How does a binder grip a surface where positive charge and nonpolar atoms belong to the same side chains? This site on ParE, a plasmid stabilization system protein from Duganella, presents arginines, lysines and histidines along helices and loops, inviting both charge pairing and close packing.

The target sequence is: MARIELMPEALDDLDRIVNHLVQSKAVNIPKKIAEIQQAISVLQTSPRIGHAISNDKRELLIGQRRHGYVAVYSYLADIDCVFVLTIQSQRQQR

The starting nanobody is: QVQLQESGGGLVQAGGSLRLSCAASGSSISGKDMDWDRQAPGKQRELVATIDVQGITNYADSVKGRFTISRDNAKNTVYLQMNSLKPEDTAVYYCNALDLQSPEGDKEYWGQGTQVTVSS

Computed backbone of the complex, before any changes:
């Protein structure tokens, strides 16, 4: 199974997502964050499942449409490692 | 439940300005992310501008520098100031609210839209 590494920007993105959910008084915040992490964990067994956007970057769609997220990641097959670069709300990215 | 009603659309010449309003009723917008979308005939609906609960905004590249989204939570209203209008801005403009507080999952509400027509 591929190793998954969240880069510093992706960790900051998760903090930003939590802050937005808190400010919005969202319910079940720990569950929402766990669902993002669970979706990313699919890359351990399917690192090429995301849509290719360049030679070395892919997008993983998480959740439903406009209230979901996009993870941008790279997969380095030589070391079997996924590097998650960003995680952003689809409203903010588009 | 929130109900959204857009207004302020119309016919304007290229280079002109319009201000759209989205009046909300039924509940407050203060805890909701708000956006404006548009749909031209025969095209998919596209996101134009967003404003979150903290007031942070984002814009489609095609409208950056020309459009400004704002919110007035006290009036329960969201605005879209559209300047330097172009014929390609012609579309039905829709207001949207995202409610993250529902235990059944996130809920999205749409207005019925207001027509903007930009003539050359």
């Amino acid at each position: 199974m591929a190793r998954i590494e969240l880069m510093p920007e992706a960790l900051d993105d998760l903090d930003r997502i939590v802050n937005h959910l808190v400010q919005s008084k969202a319910v079940n915040i720990p569950k929402k964050i766990a669902e993002i992490q669970q979706a990313i964990s699919v890359l351990q067994t399917s690192p090429r499942i995301g849509h290719a956007i360049s030679n070395d970057k892919r997008e993983l769609l998480i959740g439903q449409r406009r209230h979901g997220y996009v993870a941008v990641y790279s997969y380095l097959a030589d070391i079997d490692c996924v590097f998650v670069l960003t995680i952003q709300s689809q409203r903010q990215q588009r | 439940q929130v109900q959204l009603q857009e207004s302020g659309g119309g016919l304007v010449q290229a280079g002109g300005s319009l201000r759209l309003s989205c009046a909300a009723s039924g509940s407050s917008i203060s805890g909701k992310d708000m956006d404006w979308d548009r749909q031209a005939p025969g095209k998919q609906r596209e996101l134009v501008a967003t404003i979150d609960v903290q007031g942070i905004t984002n814009y489609a590249d095609s409208v950056k520098g020309r459009f400004t989204i704002s919110r007035d939570n006290a009036k329960n209203t969201v605005y879209l100031q559209m300047n330097s209008l172009k014929p390609e801005d012609t579309a039905v403009y829709y207001c949207n609210a995202l409610d993250l507080q529902s235990p059944e999952g996130d809920k999205e509400y749409w207005g019925q839209g207001t027509q903007v027509t930009v003539s050359s």

Every structure and binding outcome here is computed; nothing is measured. Residues are numbered sequentially along each chain, not by an antibody scheme. Each round mutates the nanobody and compares it with the baseline, the best design so far.

In CDR3, Leu98 packs against the target's His67 and Arg91. Would Leu98Glu be expected to raise or lower binding?

Prediction: Lower it, most likely. No reliable bound arrangement emerges. Despite the positive charge nearby, this position may need leucine's nonpolar surface.

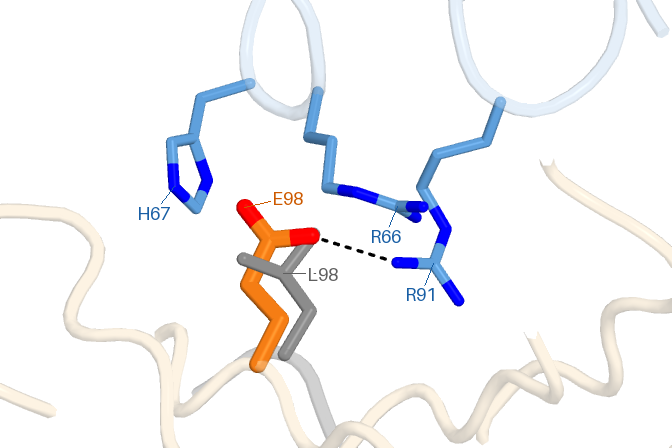
Leu98Glu beside Arg66, His67 and Arg91, with the old side chain gray, the new one orange and target residues blue. These views use one predicted model apiece and draw its polar contacts as dashes; the text counts only contacts that most of the models share.

Glu108, also in CDR3, forms salt bridges with the target's Arg66 and Arg91. Is Glu108Tyr an upgrade?

Prediction: No, it's a sideways move, and the baseline stays. Tyrosine only grazes the arginines. Elsewhere the binder loses some contacts with them, while its Thr50 and Asn58 gain contacts with the Arg91 backbone and Gln93, perhaps compensating.

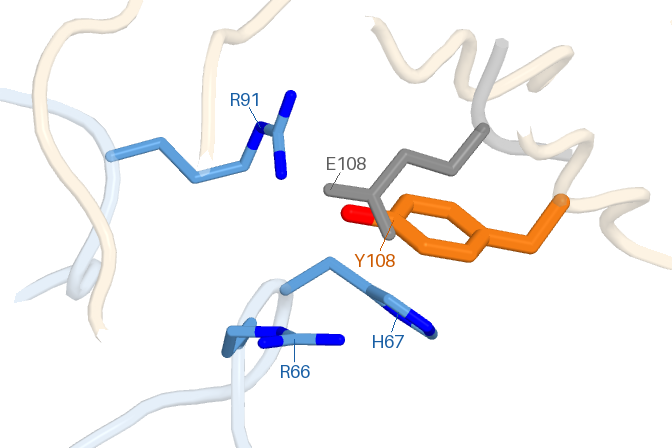
Glu108Tyr with the target's Arg66, His67 and Arg91.

Glu108Asp shortens that same arginine-bridging side chain but keeps its charge. Is this variant a stronger binder?

Prediction: Yes, stronger, and it becomes the baseline. Asp108 keeps the Arg66 bridge, gives up Arg91, and both hydrogen-bonds to and packs against the target's His67. That histidine contact, which neither glutamate nor tyrosine makes, may explain the gain.

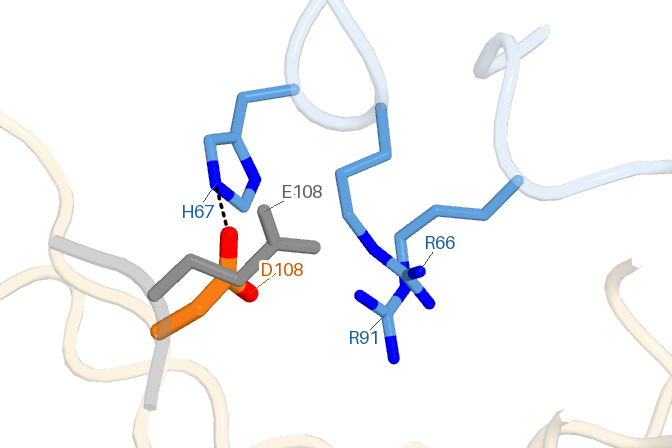
Glu108Asp with the target's Arg66, His67 and Arg91.

Leu98 still rests on the target's His67 and Arg91. Should Leu98Asn, neutral and similar in size, raise or lower binding?

Prediction: Lower it, most likely. The complex cannot be modelled with confidence. Since a neutral amide also fares poorly, lost hydrophobic packing is a likelier cause than charge alone.

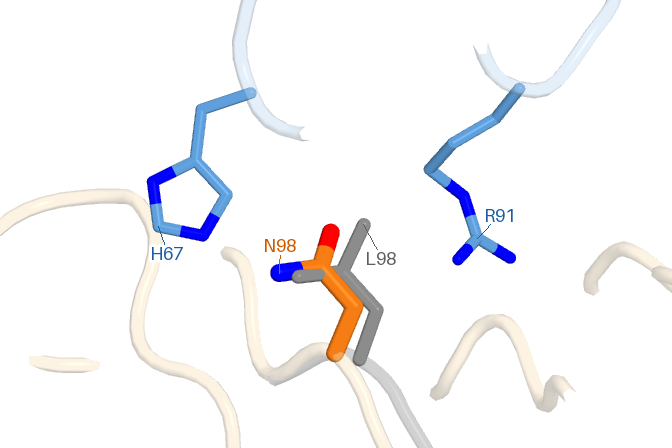
Leu98Asn with the target's His67 and Arg91.

In the current baseline, Asn96 of CDR3 only brushes the target's Arg66 and Arg91. Is Asn96Leu an upgrade for binding?

Prediction: Yes, it's an upgrade, and it is carried forward. Leu96 packs on Arg66, as Leu98 now does too. The binder's Asp33 gains packing and a salt bridge with Arg91, while Asp108 loses its bridge to Arg66. Arginine's hydrocarbon stem and flat face plausibly make good surfaces for leucine.

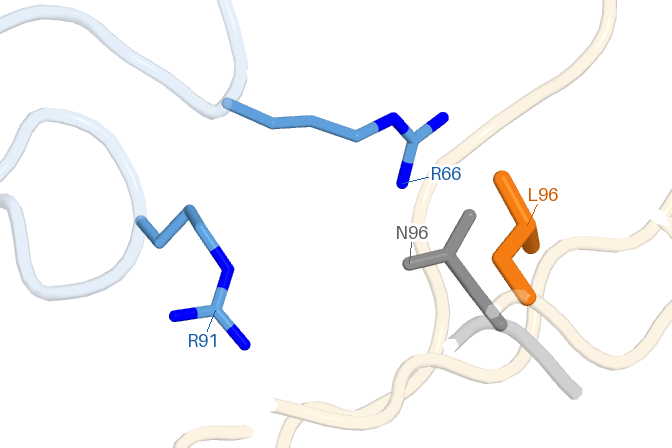
Asn96Leu with the target's Arg66 and Arg91.

Gln101 in CDR3 hydrogen-bonds to the backbone of the target's Ser24 and lies against Lys25. Does Gln101Leu make a stronger binder?

Prediction: No, a much weaker one. Leucine keeps the Lys25 packing but cannot make the hydrogen bond, and the binder's Asp33 stops packing on the target's His20. A polar side chain seems better suited to this edge.

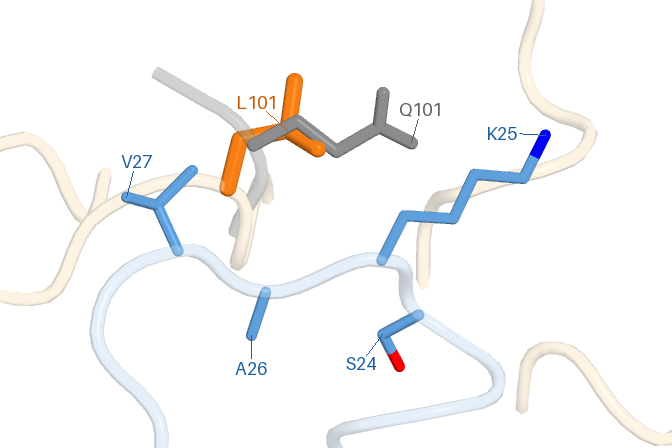
Gln101Leu with the target's Ser24, Lys25, Ala26 and Val27.

Asp35 in CDR1 pairs with the charges of the target's Arg66 and Arg91. Which way would Asp35Trp be expected to move binding?

Prediction: Down, most likely. Tryptophan packs on both arginines, but the salt bridges go, and the binder's Leu96 and Leu98 lose contact with Arg66. The ring probably crowds a spot that suits a small acid.

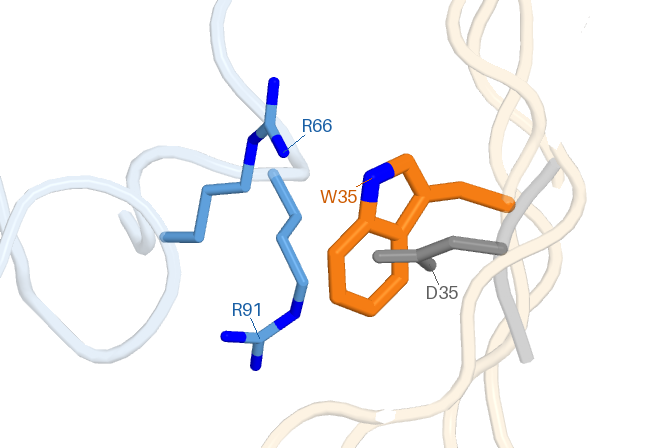
Asp35Trp with the target's Arg66 and Arg91.

The binder's Leu96 lies against the target's Arg66. Is Leu96Lys an upgrade?

Prediction: No, it's a downgrade. Lysine puts positive charge close to Arg66 and Arg91, and neighbouring Leu98 loses its Arg66 packing. Repulsion probably adds to the cost of removing leucine.

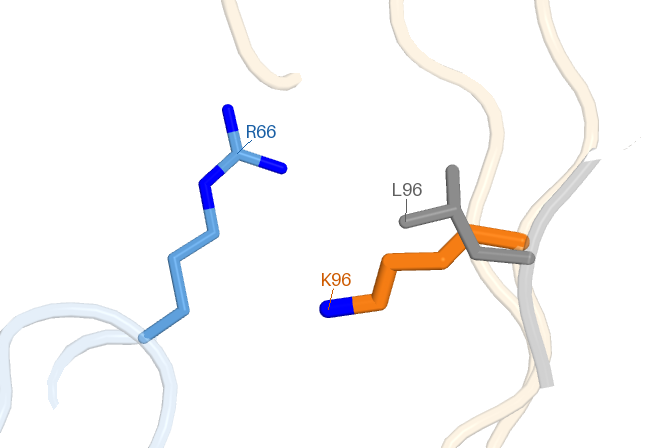
Leu96Lys with the target's Arg66.

Met34 in CDR1 has only marginal contact with the target's Arg91. Is the Met34Trp variant a stronger binder?

Prediction: No, it's weaker, although its backbone now hydrogen-bonds to Arg91. The contacts don't explain the loss. This side chain usually points into a nanobody's core, where tryptophan may fit poorly.

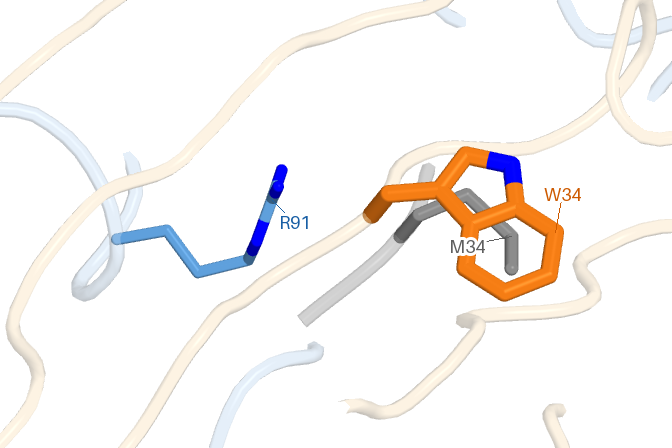
Met34Trp with the target's Arg91.

Ile51 in CDR2 likewise hardly reaches the target's Arg91. Would Ile51Val raise or lower expected binding?

Prediction: Neither; binding likely stays about the same, and isoleucine is kept. Valine makes no consistent target contact, so trimming one carbon here seems to matter little.

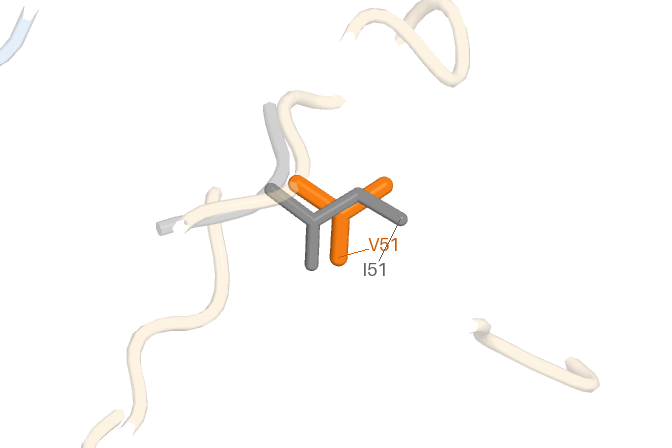
Ile51Val, with no target residue close enough to be drawn.

Ile51Pro replaces that same residue at the fringe of the target's Arg91. Is it an upgrade?

Prediction: No, it's a steep downgrade, with no dependable pose. Valine is tolerated, so the likely trouble is proline's constrained backbone and missing amide hydrogen, which could distort the strand supporting CDR2.

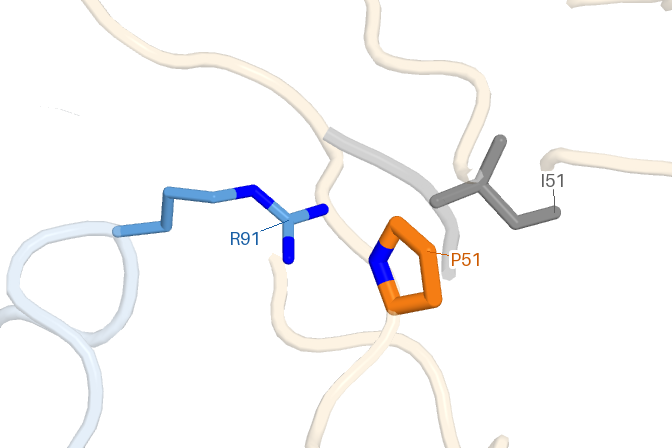
Ile51Pro with the target's Arg91.

Leu100 in CDR3 packs on the target's Ala26 and makes a backbone-to-backbone hydrogen bond with Val27. Is the Leu100Asp variant a stronger binder?

Prediction: No, it's far weaker. Aspartate keeps both contacts and adds a hydrogen bond to the target's His67. The binder's Asn58 gains packing on Gln93, while its Asp33 loses packing on His20. These shifts hardly explain so large a drop, but stripping water from a charge in leucine's place may be costly.

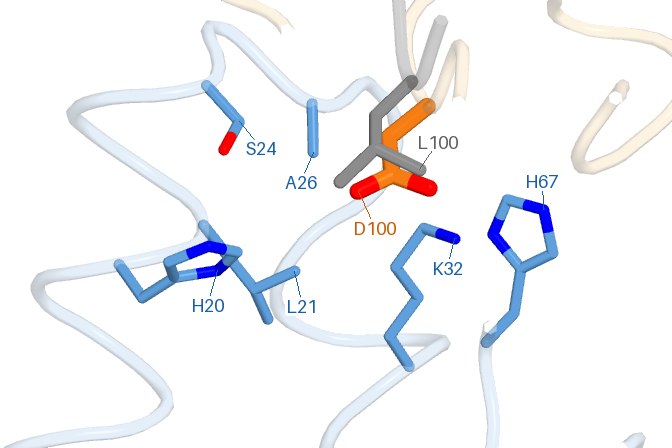
Leu100Asp with nearby target residues, including Ser24, Ala26 and His67.

Asp33 in CDR1 hydrogen-bonds to the target's His20, forms a salt bridge with Arg91, and packs on both. Should Asp33Gln raise or lower binding?

Prediction: Lower it sharply, most likely. No credible complex is found. The longer, neutral glutamine cannot form the salt bridge and probably fits poorly between these partners.

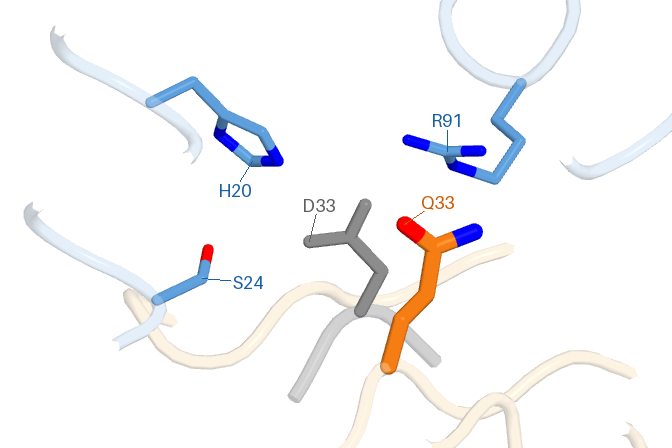
Asp33Gln with the target's His20, Ser24 and Arg91.

The binder's Leu98 now touches the target's Arg66, His67 and Arg91. Is Leu98Asp an upgrade?

Prediction: No, it's a large downgrade, and the binding pose is again uncertain. Together with the glutamate and asparagine results, this suggests the position needs a hydrophobic side chain.

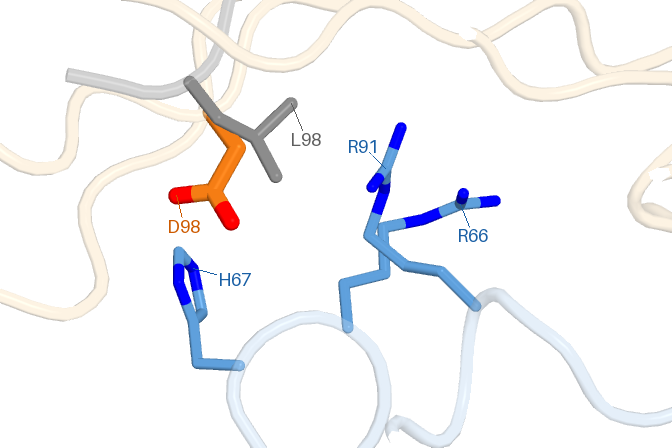
Leu98Asp with the target's Arg66, His67 and Arg91.

Leu96Glu puts an acid where the binder's leucine packs on the target's Arg66. Is this variant a stronger binder?

Prediction: No, it's weaker, even with a salt bridge to Arg66. The binder's Met34 backbone gains a hydrogen bond to Arg91 and its Leu47 packs on Arg66, but Asp33 loses packing on His20 and Leu98 on Arg91. Leucine outperforms asparagine, lysine and glutamate here, suggesting that nonpolar packing matters most.

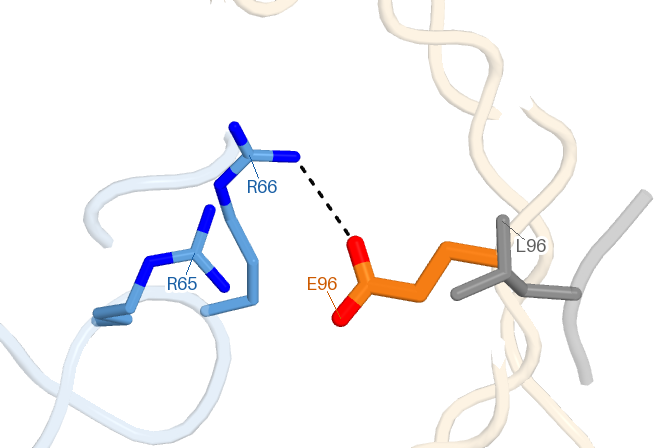
Leu96Glu with the target's Arg65 and Arg66.

Gly31 in CDR1 has no side chain and scarcely meets the target's Ser24. Would Gly31His be expected to raise or lower binding?

Prediction: Raise it, most likely, making this the new baseline. Histidine hydrogen-bonds to the backbone of the target's Gln23 and packs on Ser24 and Lys25. It appears to fill unused space at the end of a helix, where backbone carbonyls are often available.

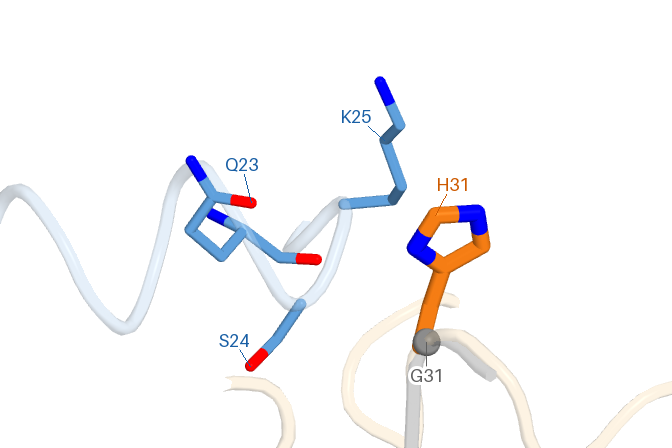
Gly31His with the target's Gln23, Ser24 and Lys25.

Thr50 in CDR2 packs against the target's Arg91. Is Thr50Glu an upgrade for binding?

Prediction: No, it's a downgrade, although glutamate keeps the packing and adds a salt bridge to Arg91. The contacts offer no clear cause. The binder's Asp33 and Asp35 already pair with that arginine, so another acid may crowd like charges together.

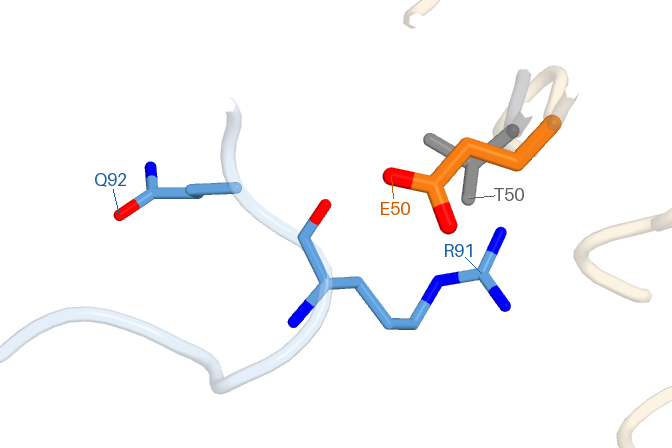
Thr50Glu with the target's Arg91 and Gln92.

The best design overall carries Glu108Asp, Asn96Leu and Gly31His. It is predicted to bind far better than the starting nanobody, with moderate confidence in the modelled interface.

Its sequence is: QVQLQESGGGLVQAGGSLRLSCAASGSSISHKDMDWDRQAPGKQRELVATIDVQGITNYADSVKGRFTISRDNAKNTVYLQMNSLKPEDTAVYYCLALDLQSPEGDKDYWGQGTQVTVSS

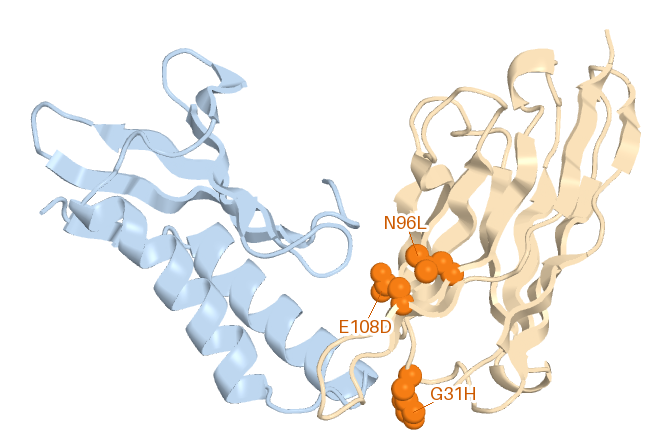
The whole final complex, with the target pale blue, the binder pale orange and side chains that differ from the start as orange spheres.

What does this target want from a binder? Around its Arg66, His67 and Arg91, the predictions favor small acids alongside nonpolar packing. The binder's Asp33 links His20 and Arg91, Asp35 pairs with both arginines, and Asp108 engages His67, while leucines at 96 and 98 supply the packing. Framework Asp37 and Trp110 also meet Arg66, and Asp106 pairs with Lys32, though these positions are untested.

Along the target's Gln23 to Val27, the predictions favor histidine at binder position 31, leucine at 100 and glutamine at 101, although Gln101's hydrogen bond is absent from the final model.

They disfavor polar or charged replacements for the interface leucines, an extra acid at 50, glutamine at 33, leucine at 101, tryptophan at 34 or 35, and proline at 51. Even on this positively charged site, an added salt bridge does not ensure better predicted binding.